A minibinder against a bacterial HNH endonuclease

A tryptophan sits beside a histidine in a loop of this bacterial HNH endonuclease, at a site that also offers two valines, an arginine and a helix bearing both hydrophobic and charged side chains. The binder is a 64-residue miniprotein with two helices. All structures here are modeled, so every effect on binding is a prediction rather than a measurement.

Target sequence: MPFIIEVTEQDIRREKDKARELRKTRWWQNIIAKGVCHWCGESFPKEELTMDHVVPITRGGSSSRGNLVPACKECNSRKKYLLPLEWEEWLNSAKDEK

Starting binder: SNHESGAARRARRRLIAMLWMKLDRLLARLKQMKASGEASPEEIERTRREIKETIDKIIFLRNQ

Predicted starting complex, target first:
């Protein structure tokens, strides 16, 4: 069996379930009501904001309030298919233009 | 809004990038230790603690 840091399918399912419950809370609803993407800083309707893990579950991140941020569809999609370092470099380049 | 200076922002982002590299190395080390069977439980636990600490630092810096 995988070690506890080697994220298992059971760990992934558990953390996804925790995230699903947190989406229902007033805590999360207040965050998306502000309508600001954590990554790009732009404003969006709350329906266009997703719950994103700063450190992904697959790399050991948990579904905790500190690791969960609102992300617009573009940032969420880009972050998902980039390696963490590529994502960090994209963020550095985009925010430096502001 | 957050009014971090440009130099401070770049330094923070560089640190975050270094922490991602460290996290990947630690995860690879842990996988190798488990595959080899040569590492003691204490060495494995120490590596797990370092992984958690590295994750916590990334999260902290990203929530600035």
């Amino acid at each position: 069996m995988p070690f506890i840091i080697e994220v298992t399918e059971q760990d992934i399912r558990r953390e996804k379930d925790k995230a699903r419950e947190l989406r229902k809370t007033r805590w999360w609803q207040n965050i998306i009501a502000k309508g600001v993407c954590h990554w790009c800083g732009e404003s969006f309707p709350k329906e266009e904001l997703t719950m994103d893990h700063v450190v992904p579950i697959t790399r050991g991140g948990s579904s905790s309030r500190g690791n969960l941020v609102p992300a617009c569809k573009e940032c969420n999609s880009r972050k998902k298919y980039l390696l963490p370092l590529e994502w960090e470099e994209w963020l550095n380049s985009a925010k430096d233009e502001k | 809004s957050n009014h971090e200076s440009g130099a401070a922002r770049r330094a923070r982002r560089r640190l975050i990038a270094m922490l991602w590299m460290k996290l990947d190395r630690l995860l690879a080390r842990l996988k190798q230790m488990k595959a080899s069977g040569e590492a003691s439980p204490e060495e494995i636990e120490r590596t797990r603690r370092e992984i958690k600490e590295t994750i916590d630092k990334i999260i902290f810096l990203r929530n600035q």

At the start, the binder's first helix places R13 against the target helix, W20 among target V55, P56, R59 and P84, and D24 in a salt bridge with target R59. Its second helix covers target V55 with I55 and I58 and reaches the target's tryptophan, W39, with R62. Each candidate is made from the best design so far, called the parent sequence, and compared with it. Mutations always refer to the binder.

The first candidate carries L23K, replacing a first-helix leucine that only grazes target V55 and R59. Its predicted binding falls far below that of the parent sequence. No reliable pose emerges, so contacts cannot explain the loss, though a charge here may disturb the binder's own packing.

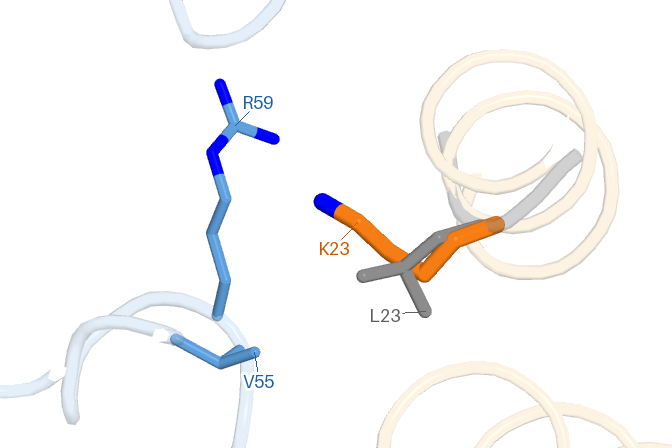
L23K laid onto the parent's pose near target V55 and R59, with the old side chain gray, the new one orange and target residues blue. The close-ups each come from a single predicted structure, whose polar contacts are dashed; a bond that most other predictions lack is treated as absent in the text.

The next pairs D24P with L30F in the first helix, where D24 bridges to target R59 and L30 rests on target I5. The binder is now predicted to bind far less readily and has no dependable pose. Proline cannot form the salt bridge and tends to break helices, but the phenylalanine may also contribute.

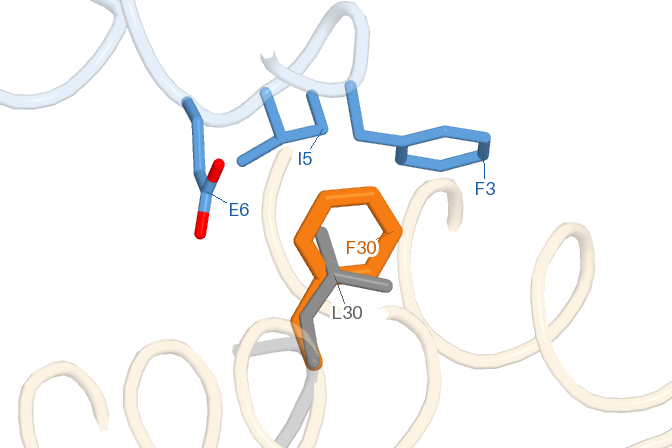
L30F laid onto the parent's pose near target F3, I5 and E6.

D24K and L30M alter the same two contacts. Grafting them onto the parent sequence greatly loosens its predicted grip, again leaving the pose uncertain. Lysine would plausibly repel target R59, although its effect cannot be separated from the methionine's.

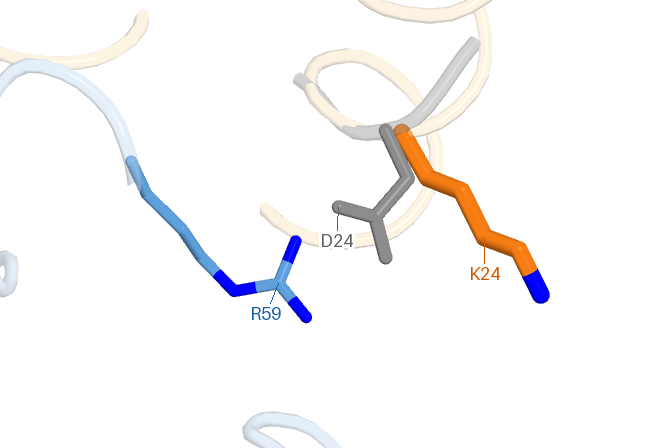
D24K laid onto the parent's pose near target R59.

R13Y and R62Y replace an arginine in each helix. R13 touches target L91, hydrogen-bonds to N92 and pairs with D96, close to the like charge of K95. R62 meets target H38, W39 and V54 and pairs with E88. When both mutations are introduced, predicted binding is greatly improved, and this candidate becomes the parent sequence. Y13 lies against target E88, and Y62 against W39, V54 and W87. Broad rings seem to suit these surfaces better than flexible cations, even at the cost of two salt bridges.

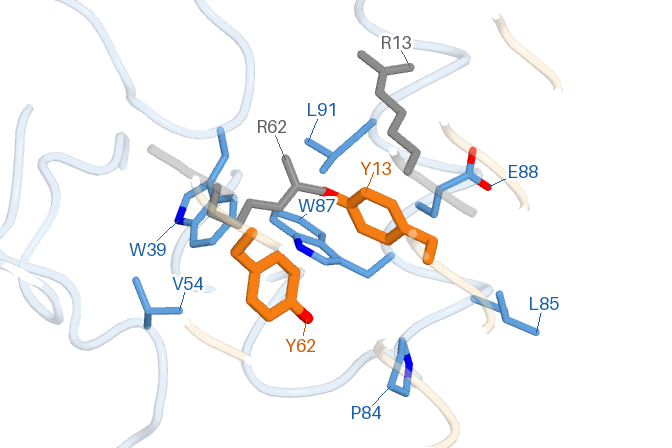
R62Y and R13Y with target W39, V54, P84, L85, W87, E88 and L91.

Y13R with W20F changes the tyrosine on target E88 and the tryptophan on V55, P56, R59 and P84. In this variant, predicted recognition is far poorer than in the parent sequence. R13 still meets target E88, but F20 keeps only R59 and P84, suggesting that the first helix now covers the site less fully.

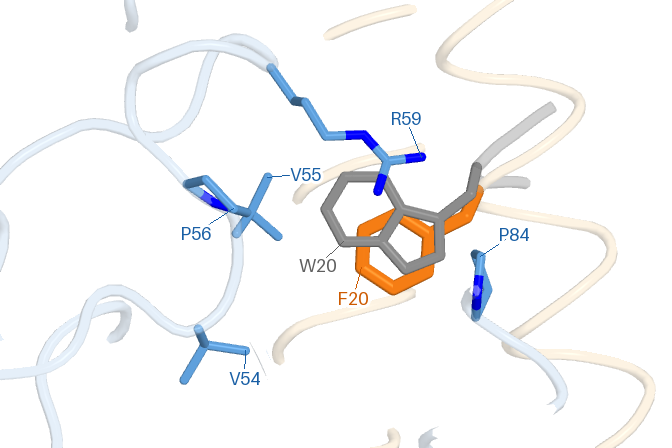
W20F with target V54, V55, P56, R59 and P84.

Y13R alone takes the same ring away from target E88. It renders the modeled binder less sticky. The pose shifts, and R13 stretches along target E88, L91 and N92. The tyrosine thus has value of its own, and W20F appears to deepen the loss when arginine occupies position 13.

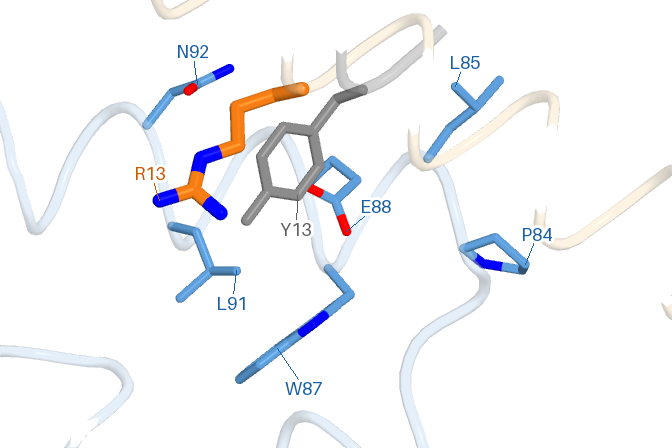
Y13R with target P84, L85, W87, E88, L91 and N92.

A17M enlarges a first-helix alanine resting on target P84, while K52Y changes a second-helix residue with no lasting target contact. The pair underperforms the parent sequence in predicted binding. M17 reaches target P84 and L85, Y52 stays unengaged, and binder W20 loses P84. The methionine may gain its contact at a neighbor's expense.

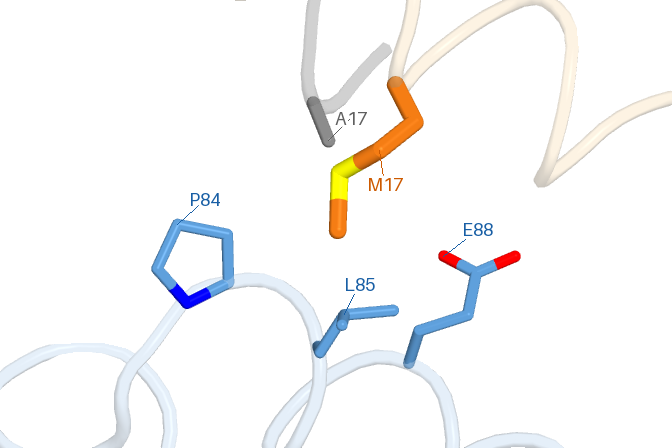
A17M with target P84, L85 and E88.

R14Y replaces a first-helix arginine that brushes target L85. The binder is expected to bind about as before, so the parent sequence stays. Y14 settles on target L85, but the pose shifts and binder N63 loses a hydrogen bond to target H38, so gains and losses may cancel.

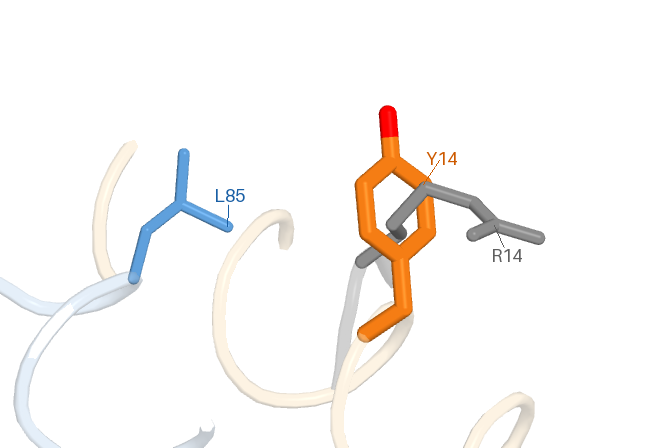
R14Y with target L85.

R9E comes with L30R, both in the first helix. R9 pairs with target E88, hydrogen-bonds to N92 and lies against K95, while L30 now only skims target E6. Adding both to the parent sequence sharply weakens its predicted hold. In a shifted pose, E9 scarcely reaches target K95, and R30 skims E6 and V7. Losing the bridge to E88 probably outweighs any relief of repulsion from K95, though L30R may share the blame.

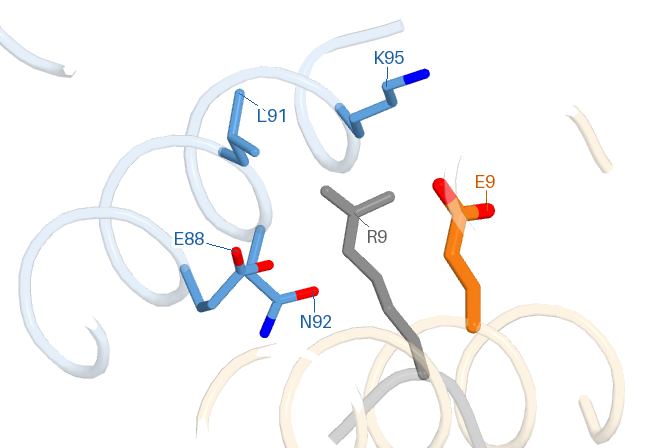
R9E with target E88, L91, N92 and K95.

N63L, at the end of the second helix, replaces an asparagine that hydrogen-bonds to target H38 and the backbone of G66. With this mutation, predicted binding is improved, and the candidate becomes the parent sequence. L63 nestles against target H38 and V54, and the first helix gains contacts too, including Y13 with target W87. The leucine likely extends the hydrophobic patch beside binder Y62, whereas the old hydrogen bonds had to compete with water.

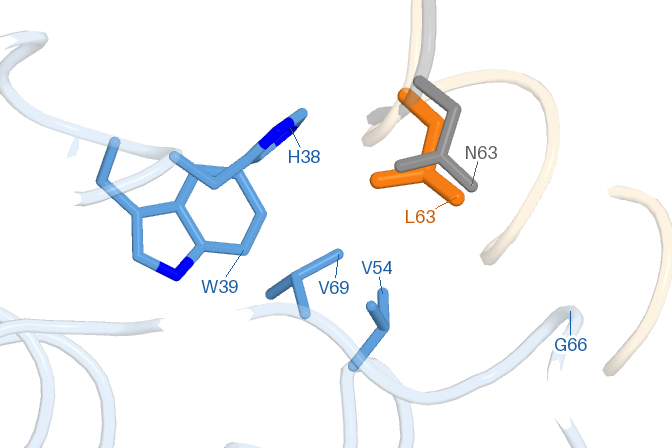
N63L with target H38, W39, V54, G66 and V69.

S5T changes a loop serine that makes no steady contact with the target. Predicted recognition is about equal to that of the parent sequence, which is kept. The threonine is just as uninvolved.

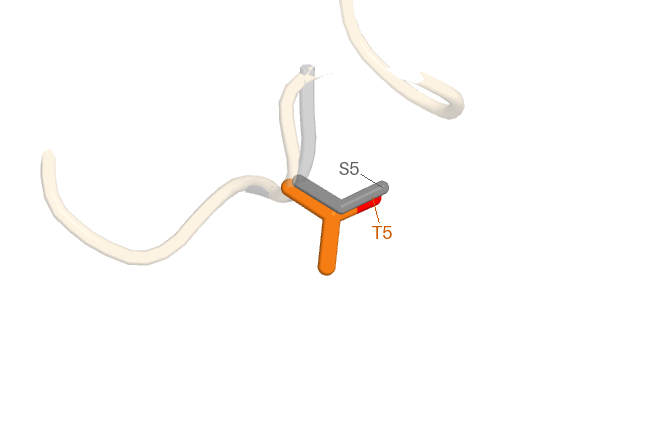
S5T, with no target residue close enough to draw.

A17W and D24E enlarge the alanine on target P84 and the aspartate paired with target R59. Together they make the binder less sticky in the model. W17 spreads over target L83, P84 and L85, and E24 keeps the salt bridge, so the contacts offer no clear reason for the loss.

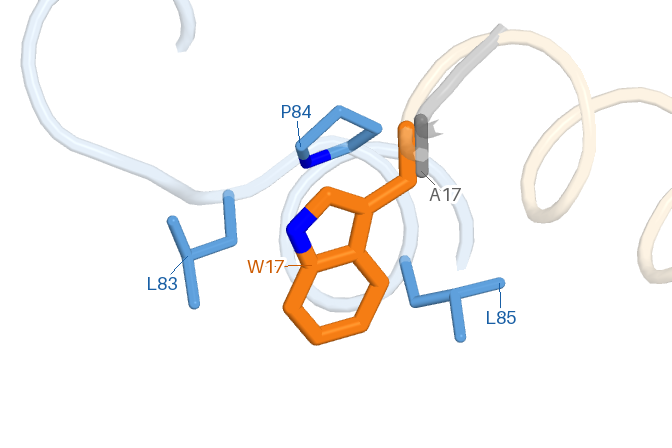
A17W with target L83, P84 and L85.

Y13F and Y62E alter both tyrosines, with Y13 now lying on target P84, W87 and E88, and Y62 on W39, V54 and K79. This pair ranks below the parent sequence in predicted binding. The pose shifts, F13 slides toward target L91 and N92, and binder R9 loses its bridge to E88. E62 retains target W39 and V54 but sits near the like charge of E88, a plausible penalty alongside the missing hydroxyl at position 13.

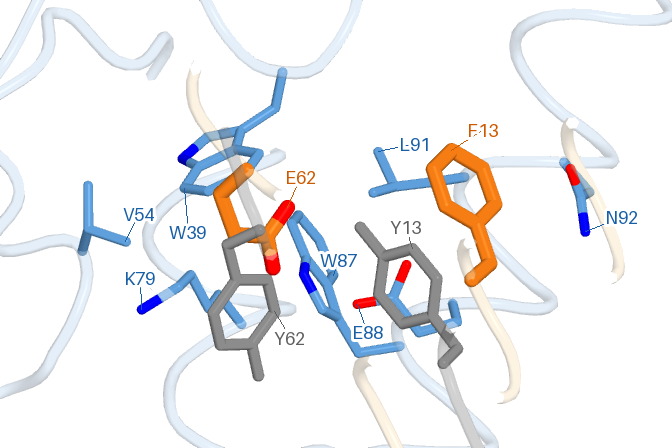
Y62E and Y13F with target W39, V54, K79, W87, E88, L91 and N92.

A8E changes a first-helix alanine without steady target contact, and Y62R replaces the ring on target W39, V54 and K79. The binder is now expected to bind much less readily. E8 remains unengaged, while R62 leaves target W39 and pairs with E88, near the positive K95. The pose shifts and binder R9 loses its own bridge, suggesting that the two arginines compete for one carboxylate.

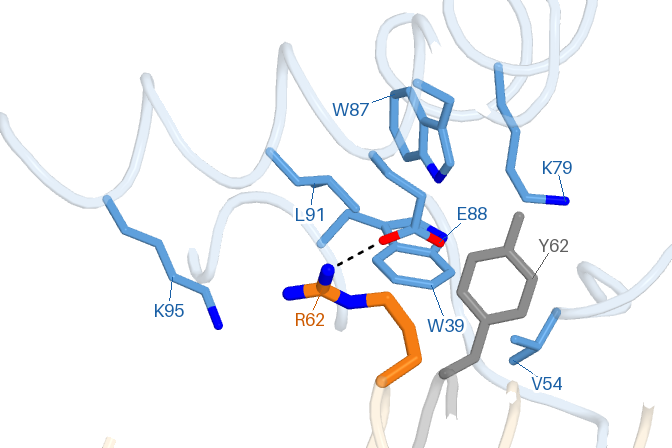
Y62R with target W39, V54, K79, W87, E88, L91 and K95.

A8E next accompanies W20F, where the tryptophan touches target V55, P56 and R59. Grafting these onto the parent sequence improves its predicted grip, and both are carried forward. E8 still has no steady partner, F20 fits against target V55, R59 and P84, and binder D24 and L27 gain contact with target I5. The smaller ring may let the helix seat more closely, although neither mutation is isolated. Because W20F appears harmful earlier, alongside R13 and N63, any benefit seems to depend on the rest of the interface.

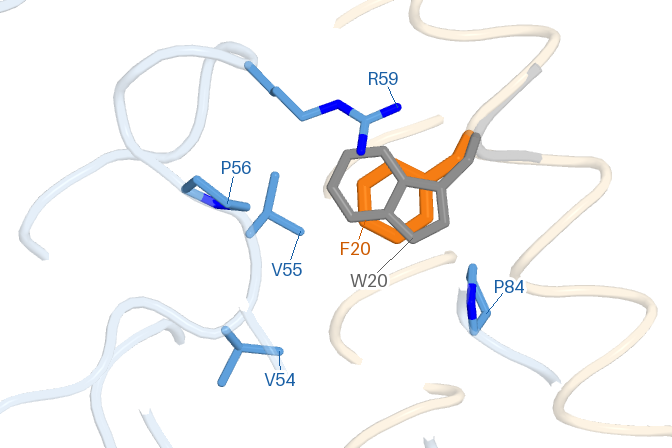
W20F with target V54, V55, P56, R59 and P84.

R10N and Y13L replace a first-helix arginine grazing target L85 and E88 and the tyrosine on P84, W87 and E88. In this variant, computed recognition is far poorer. N10 hardly reaches target N92, L13 meets E88 and L91 in a shifted pose, and binder R9 loses its salt bridge. Leucine probably cannot span the surface that tyrosine covers, though R10N may add to the loss.

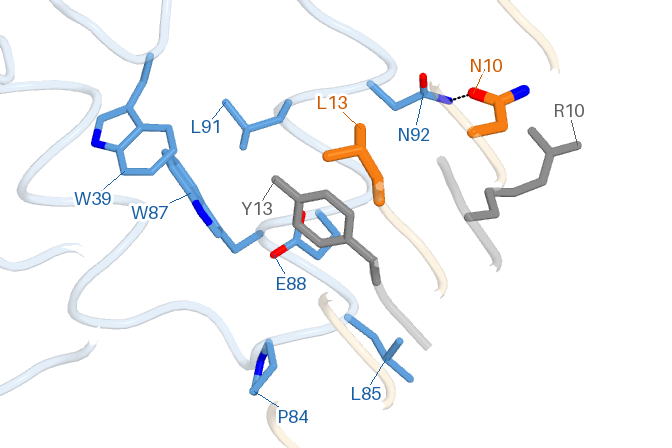
Y13L and R10N with target W39, P84, L85, W87, E88, L91 and N92.

Y62A alone removes the ring lying on target W39, V54 and K79. When it is introduced, predicted binding is weakened. A62 still touches target W39 and V54, and its backbone hydrogen-bonds to H38, but the pose shifts, parting binder Y13 from target W87 and binder R9 from target E88. The ring appears to help position the other helix as well as its own.

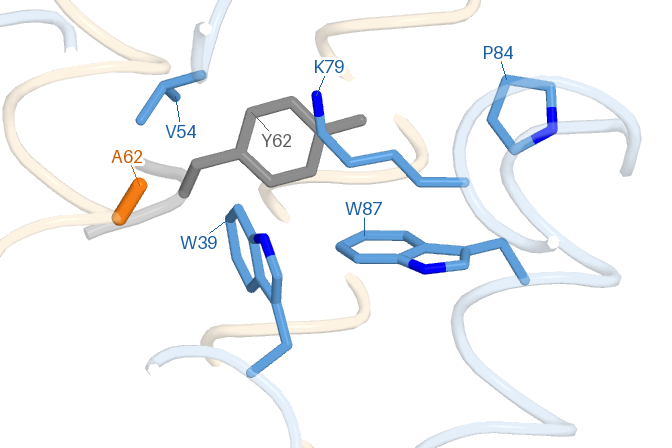
Y62A with target W39, V54, K79, P84 and W87.

R9Y and I55W replace the arginine paired with target E88 and the second-helix isoleucine on target V55 and G60. They render the modeled binder far less sticky, with no trustworthy pose. A lost salt bridge and crowding at the target loop are both possible causes.

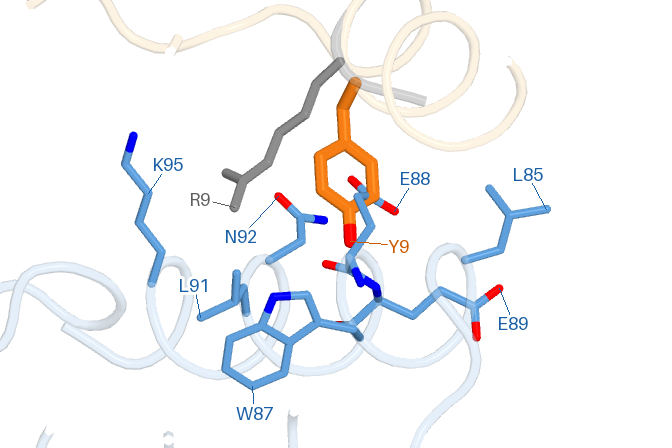
R9Y laid onto the parent's pose near target L85, W87, E88, E89, L91, N92 and K95.

The best design carries A8E, R13Y, W20F, R62Y and N63L. Its interface is confidently modeled, and it is predicted to bind far better than the starting binder.

Final binder: SNHESGAERRARYRLIAMLFMKLDRLLARLKQMKASGEASPEEIERTRREIKETIDKIIFLYLQ

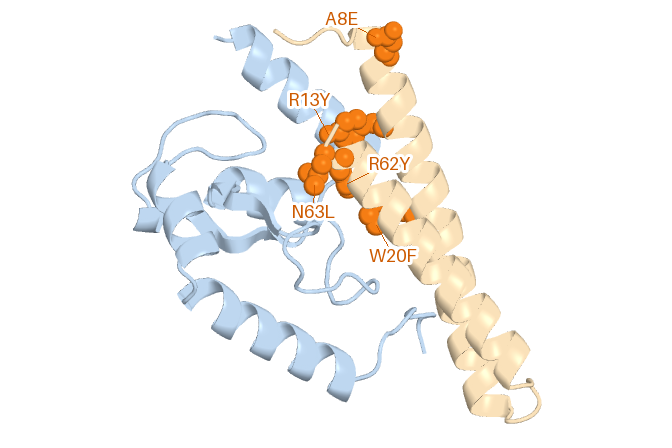
The final complex, with the target pale blue, the binder pale orange and side chains that differ from the start as orange spheres.

The predictions favor a binder with tyrosine at position 13, against target P84, W87 and E88, and tyrosine at 62, against target W39, V54 and K79. Leucine suits position 63, on target H38 and V54. Single mutations support all three choices. The favored interface also has an aromatic ring at 20, phenylalanine in this setting, and isoleucines at 55 and 58 over target V55. Two salt bridges flank this packing, from binder R9 to target E88 and from binder D24 to target R59, although the evidence for them comes from paired mutations.

The predictions disfavor arginine at 13 or 62, alanine at 62 and lysine at 23. Candidates with reversed charge at 9 or 24, proline at 24, or extra bulk at 17 or 55 also fare worse, always in company with another mutation. Added contact alone is not enough, and this target appears to prefer side chains that fit their own patch while leaving both helices seated.